The starting design was a 79-residue minibinder that laid its first two helices against a largely helical face of a HEPN domain-containing protein.

Target: MYNFQCMNIEFLKRKSQEFFEEVEVLLKRKKYNLSAFNLEQAIQLWIKYLIGKKIGDWAKTHYLSELVFQLSQAYEKEEILKFFKDNELFFDSLEDAYFTSRCFPKEFTENIVLKLLEKSKEFLKLIKEIIGEDFYEKEFS

Starting binder: NEEERQKRLWDRILRVMFRFLARNRKKFKNFDKQLDIIIAMLKKVRKGNFDEVEKLEEEFLSNLSPEDREEVIEEIRRQ

Here is the predicted structure of the unmutated complex.
Amino acid sequence: MYNFQCMNIEFLKRKSQEFFEEVEVLLKRKKYNLSAFNLEQAIQLWIKYLIGKKIGDWAKTHYLSELVFQLSQAYEKEEILKFFKDNELFFDSLEDAYFTSRCFPKEFTENIVLKLLEKSKEFLKLIKEIIGEDFYEKEFS
Amino acid sequence: NEEERQKRLWDRILRVMFRFLARNRKKFKNFDKQLDIIIAMLKKVRKGNFDEVEKLEEEFLSNLSPEDREEVIEEIRRQ
């Protein structure tokens, strides 16, 4: 057994959507670092969901870049890695948001979070277009 | 079969190469070039062109300092 965790991957999708919904709430409260952190968690869990759905497991890493690479391998869509290459600052900023909550004194601004949110929507649209998975579709179950 | 075995092998190698590149991104002036090599390797692995993948791996390694090359090779051996 390669993974000791038995997880319902649909839980990952729901949780990613919950984090995403909090981004604008936290923006309105001027909690920009927390907003960026929630956005990073939304994208991270969505990618883990997609990898898990495709191959039944996911990487034991919290580095978004490594998860994006695994996503591109799992679905055999190098377009995902090309999006990473074209948007290095976006992914770097999201990784900072995750690790800044723990270790680094980076202050996110409203404008930065809004740009991160906009680029996140572009990424989610790309995923829908090339692998057919719609982040915004909620399953009734 | 042999093709699927080669694809799994190269997928593991590529994960090591990408992880090394990504985690050391700030010290590489040639990051974009090296990432282009990795993207090309992904395409060749998918198509089963393993001789071309080997050549691209050699190019990637040749673009590293001797110290970084040794570290990458050692990490590949651990896989």

Binder Leu14, Phe18, Leu35, Ile38, Ile39 and Leu42 covered a hydrophobic patch formed by target Phe69, Leu81 and Phe84. Around it, binder Arg23, Arg25, Asp36 and Arg46 formed salt bridges with target Glu66, Asp92, Lys85 and Glu78, respectively. All structures and binding outcomes here were computed, not measured.

## Step 1: Ala22Gly

The first substitution removed a helix 1 methyl group that grazed target Ser65. It was predicted to impair binding. Gly22 made no steady contact, and its flexibility may have weakened the helix.

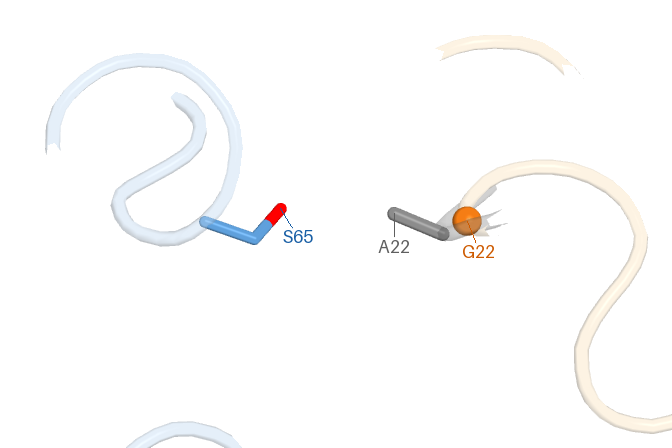
Ala22Gly near target Ser65, with the old side chain gray, the new orange and target residues blue. Each close-up shows one of several predicted models, with close polar atoms joined by dashes; the text counts only contacts that most of the models share.

## Step 2: Arg25Leu/Ile39Asn/Arg46Glu

Binder Arg25 had paired with target Asp92, Ile39 with target Leu81, and Arg46 with target Glu76 and Glu78. Together the substitutions were expected to hurt binding badly, and no reliable pose emerged. Lost salt bridges, charge repulsion or lost hydrophobic contact could each have contributed.

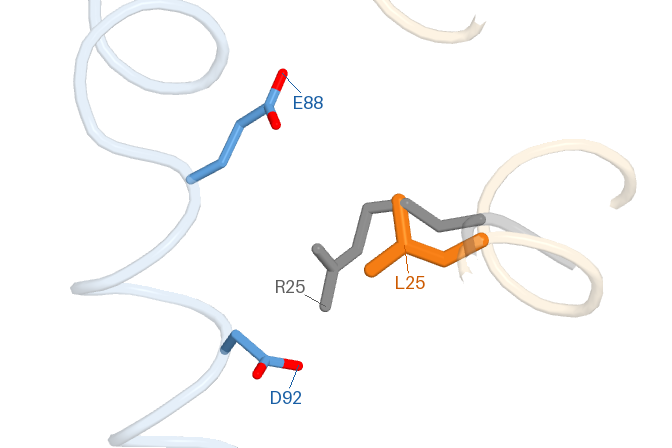
Arg25Leu, overlaid on the earlier pose, near target Glu88 and Asp92.

## Step 3: Leu14Phe

In helix 1, Leu14 had rested against target Phe69. The variant was predicted to bind more weakly. Phe14 kept that contact, but binder Leu42 lost Phe69 and Leu35 lost target Leu81, suggesting that the larger ring disturbed neighboring packing.

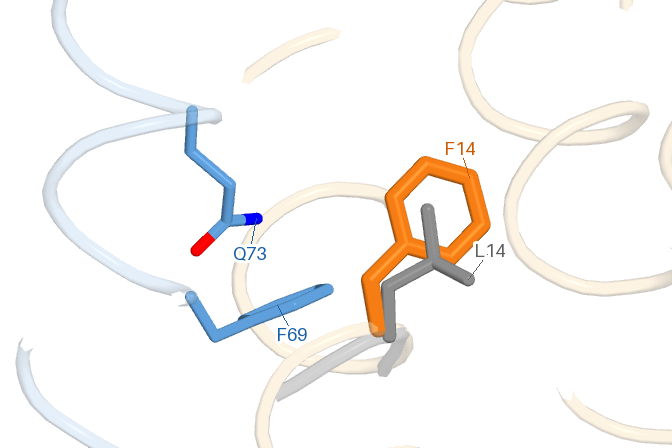
Leu14Phe beside target Phe69 and Gln73.

## Step 4: Arg46Lys

Arg46, in helix 2, had hydrogen-bonded to the backbone of target Glu76 and formed a salt bridge with Glu78. Lysine was predicted to improve binding and entered the running best. It preserved both interactions, so the benefit may have arisen elsewhere: binder Lys7 now paired with target Glu76, and Asp36 and Ile39 packed against target Lys85.

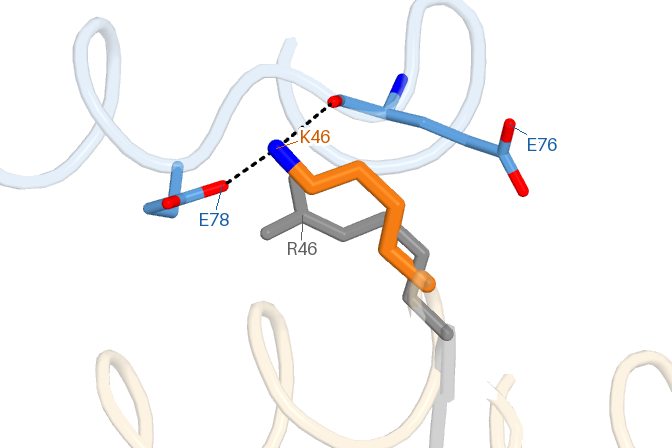
Arg46Lys beside target Glu76 and Glu78.

## Step 5: Asp36Ser

Binder Asp36 had leaned against target Lys85 and balanced its charge. Serine was expected to hurt binding severely, leaving no dependable pose. Short and neutral, it presumably could not replace the salt bridge.

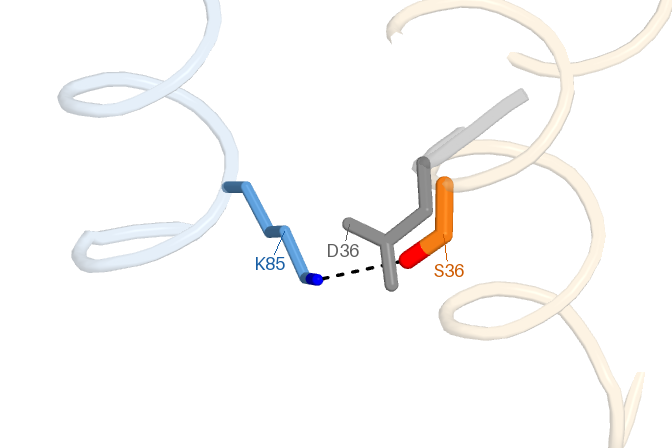
Asp36Ser near target Lys85.

## Step 6: Phe18Leu/Phe31Val/Ile38Gln

Binder Phe18 had spanned the target's hydrophobic patch, Phe31 had touched target Glu88, and Ile38 target Phe69. The combination was predicted to impair binding greatly and could not be placed confidently. Shrinking two side chains and making a third polar may have removed too much hydrophobic surface.

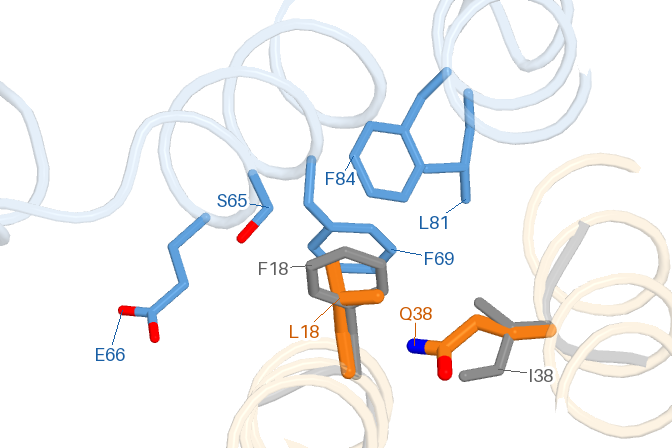
Phe18Leu and Ile38Gln, overlaid on the earlier pose, near target Phe69, Leu81 and Phe84.

## Step 7: Asp11Gln/Leu35Ile/Leu42Ile

Binder Asp11 had made a backbone hydrogen bond with target Gln73. Leu35 had touched target Leu81, Phe84 and Lys85, and Leu42 target Phe69, Glu78 and Leu81. Weaker binding was predicted. Gln11 had no steady partner, and both isoleucines lost the hydrophobic patch, perhaps because branching near the backbone fitted it poorly.

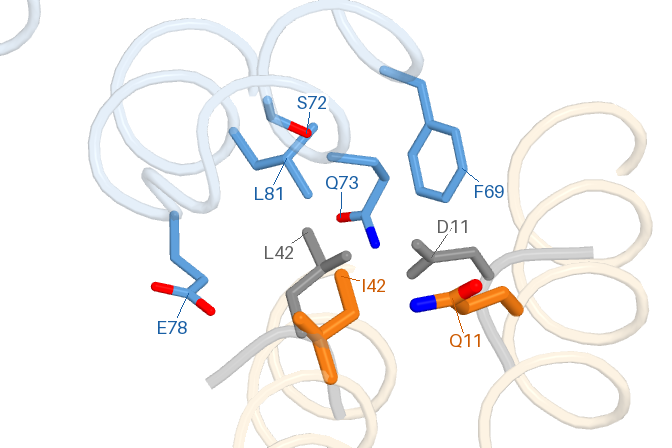
Leu42Ile and Asp11Gln around target Phe69, Gln73, Glu78 and Leu81.

## Step 8: Arg23Ile/Phe31Ile/Leu35Phe

Binder Arg23 had contacted target Tyr63 and Glu66, Phe31 target Glu88, and Leu35 target Leu81, Phe84 and Lys85. This variant was predicted to bind far more weakly, with no trustworthy pose. The missing Arg23 salt bridge and reshaped hydrophobic packing were both plausible causes.

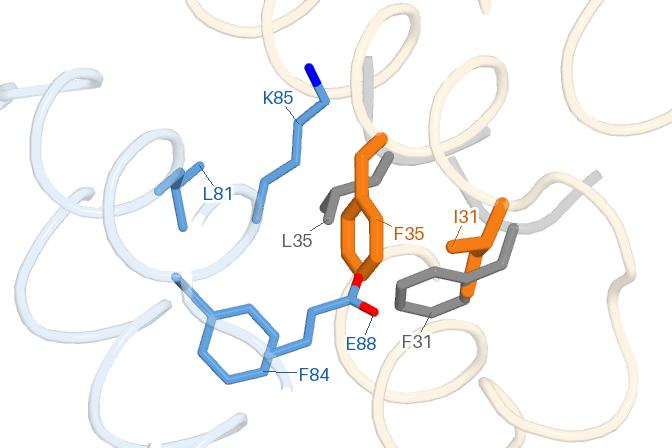
Leu35Phe and Phe31Ile near target Leu81, Phe84, Lys85 and Glu88.

## Step 9: Trp10Arg/Asp32Ser/Glu67Lys

Binder Trp10 and Glu67 had no steady target contacts, while Asp32 lay against target Lys85 and near the like-charged Glu88. The set was expected to help binding, and all three joined the running best. Ser32 only brushed Lys85, and the other two still lacked steady contacts. Less repulsion from this acidic face may have helped, though no substitution was isolated.

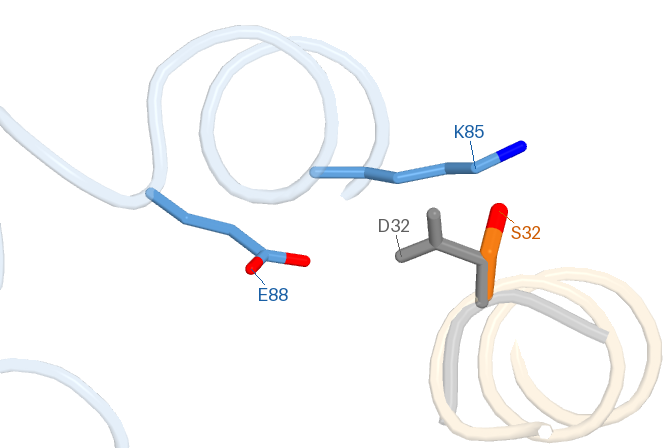
Asp32Ser near target Lys85 and Glu88.

## Step 10: Leu35Gln

Leu35, in helix 2, had nestled among target Leu81, Phe84 and Lys85. A large impairment of binding was predicted. Gln35 hydrogen-bonded to target Glu88 but left Leu81 and Phe84, apparently a poor exchange for hydrophobic packing.

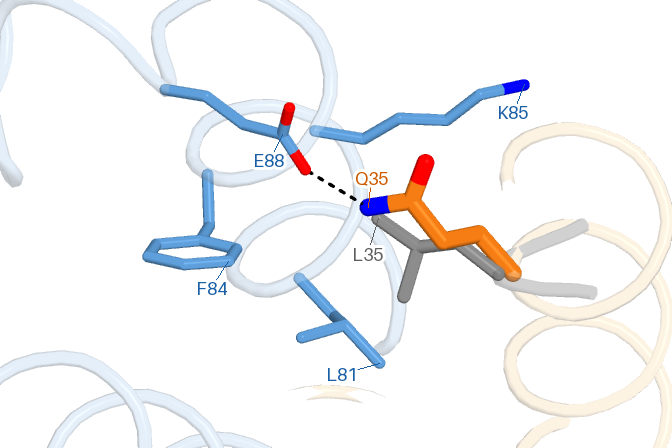
Leu35Gln among target Leu81, Phe84, Lys85 and Glu88.

## Step 11: Asp11Arg/Ser32Asp/Lys46Arg

Binder Asp11 had bonded to target Gln73, Ser32 had skimmed target Lys85, and Lys46 had engaged target Glu76 and Glu78. Predicted binding was essentially unchanged, and the running best stayed. Arg11 gained a salt bridge with Glu76, possibly offsetting Asp32's renewed proximity to target Glu88 and the backbone hydrogen bond lost at position 46.

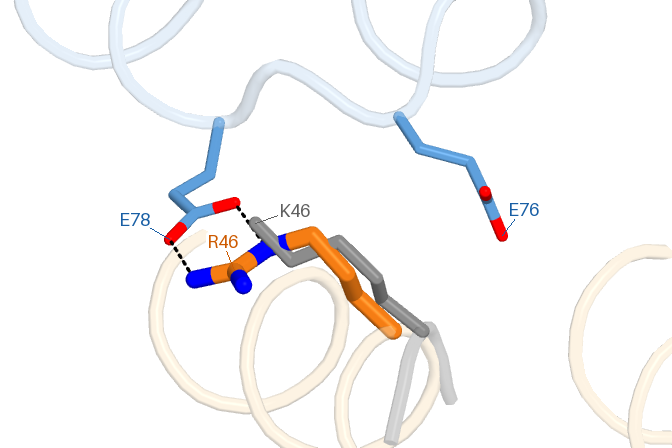
Lys46Arg beside target Glu76 and Glu78.

## Step 12: Phe18Leu

Binder Phe18 had contacted target Ser65, Phe69, Leu81 and Phe84. With leucine alone, the design was predicted to bind more tightly and became the running best. Leu18 touched target Phe69, Gln73 and Leu81, and binder Leu21 reached Phe69, suggesting that the smaller side chain let the helix settle differently. Step 6's loss thus probably involved its other substitutions, although the background differed.

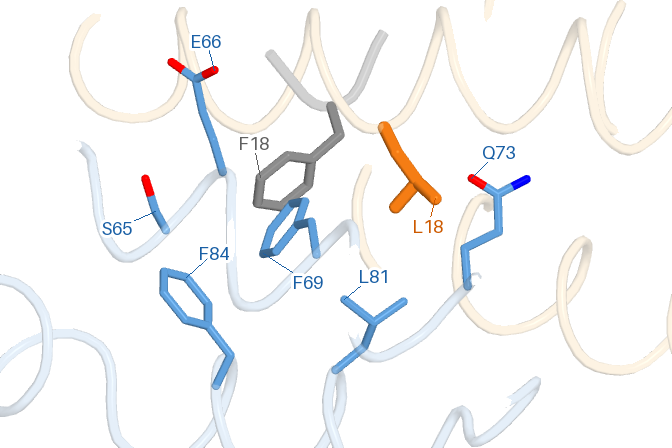
Phe18Leu among target Ser65, Phe69, Gln73, Leu81 and Phe84.

## Step 13: Arg25Lys

By now, binder Arg25 touched target Ser65 and Phe84 and formed salt bridges with Glu88, Asp92 and Glu95. The substitution was expected to hurt binding. Lys25 retained these partners except Glu88, so arginine's broader guanidinium group probably served the acidic cluster better.

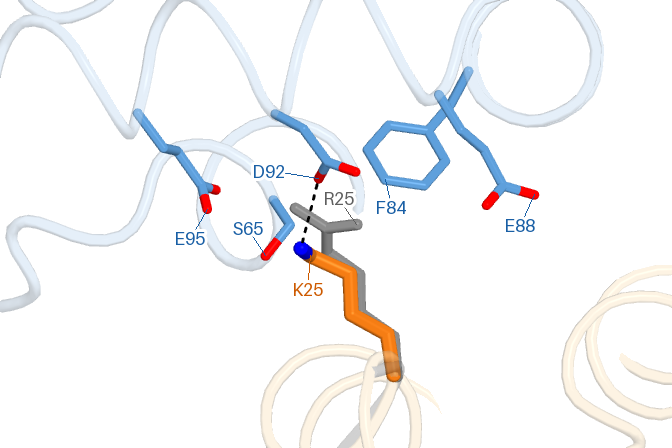
Arg25Lys facing target Glu88, Asp92 and Glu95.

## Step 14: Leu18Trp/Phe31Asp/Leu42Trp

Binder Leu18 had met target Phe69, Gln73 and Leu81; Phe31, target Phe69, Phe84 and Glu88; and Leu42, target Ser72 and Glu78. Much weaker binding was predicted, without a credible pose. The tryptophans may have crowded the interface, while Asp31 would have put an acid beside Glu88.

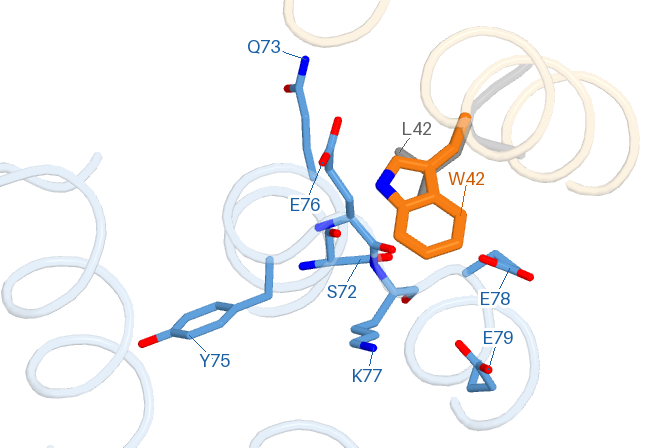
Leu42Trp, overlaid on the earlier pose, near target Ser72, Gln73 and Glu78.

## Step 15: Leu14Met/Leu18Ser/Arg23Pro

In helix 1, Leu14 had touched target Gln73, Leu18 had covered target Phe69 and Leu81, and Arg23 had paired with target Glu66. These substitutions were predicted to impair binding sharply. Met14 kept Gln73, but Ser18 lost steady contact and Pro23 gave up the salt bridge. Proline may also have distorted the helix.

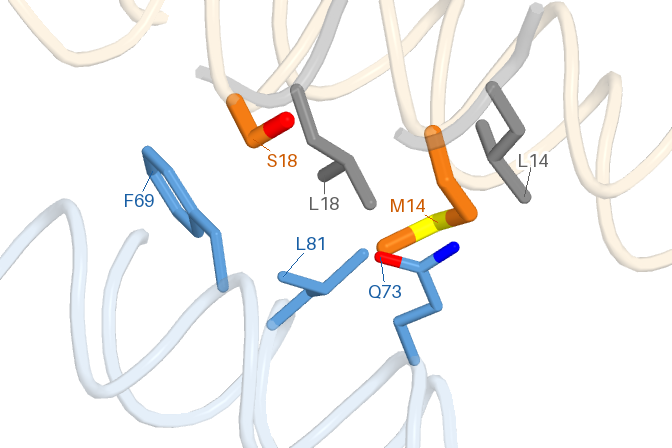
Leu18Ser and Leu14Met near target Phe69, Gln73 and Leu81.

## Step 16: Asp11Glu/Leu21Val/Ile39Leu

Binder Asp11 had bonded to target Gln73, Leu21 had touched target Phe69, and Ile39 had lain against target Glu78, Leu81 and Lys82. The trio was expected to hurt binding greatly. Each replacement kept its partners, though binder Leu18 lost Leu81 and Phe31 lost Phe69. The contacts did not readily explain so large a drop.

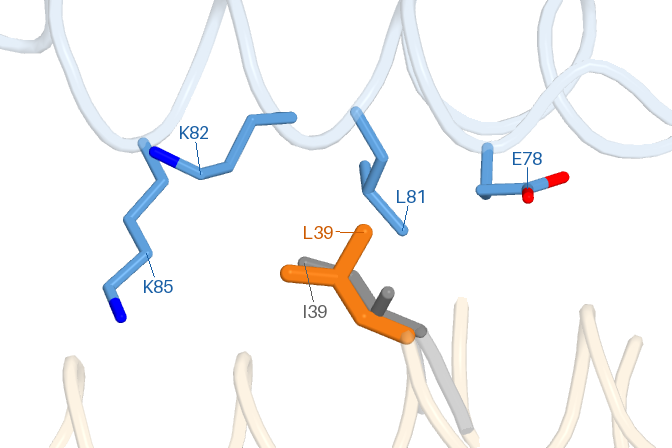
Ile39Leu among target Glu78, Leu81, Lys82 and Lys85.

## Step 17: Ile39Asn

Ile39, in helix 2, had covered target Leu81 between Glu78 and Lys82. Asparagine was predicted to weaken binding drastically, and no convincing pose remained. A polar amide probably suited Leu81 poorly, which may also have contributed in step 2.

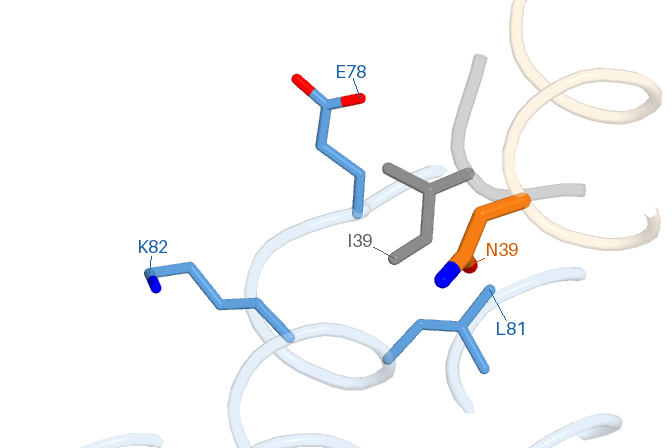
Ile39Asn near target Glu78, Leu81 and Lys82.

## What this target wants

The best design came from step 12 and carried Trp10Arg/Phe18Leu/Asp32Ser/Arg46Lys/Glu67Lys. It had a confidently modeled interface and was predicted to bind far more tightly than the start.

Final binder: NEEERQKRLRDRILRVMLRFLARNRKKFKNFSKQLDIIIAMLKKVKKGNFDEVEKLEEEFLSNLSPKDREEVIEEIRRQ

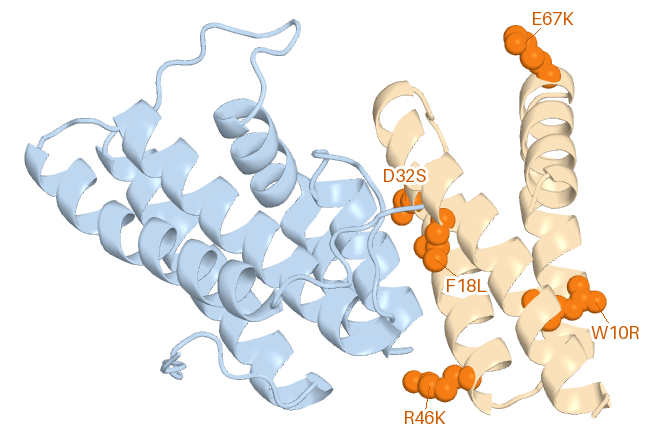
The final complex, with the target pale blue, the binder pale orange and side chains differing from the start as orange spheres.

The predictions favored a hydrophobic center over target Phe69, Leu81 and Phe84, with leucine at binder positions 18 and 35 and isoleucine at 39. Binder Leu21 and Phe31 shared that patch, though neither was varied alone. Nearby, leucine was preferred to phenylalanine at 14, and alanine to glycine at 22.

At the rim, they favored complementary charges: binder Arg25 for target Glu88, Asp92 and Glu95, binder Asp36 for target Lys85, and binder Lys46 for target Glu76 and Glu78. Binder Lys7 and Arg23 added salt bridges with target Glu76 and Glu66. The predictions argued against polar residues at 35 or 39, aromatic bulk at 14 or 18, and giving up the rim's salt bridges, and they showed that even conservative substitutions could be costly.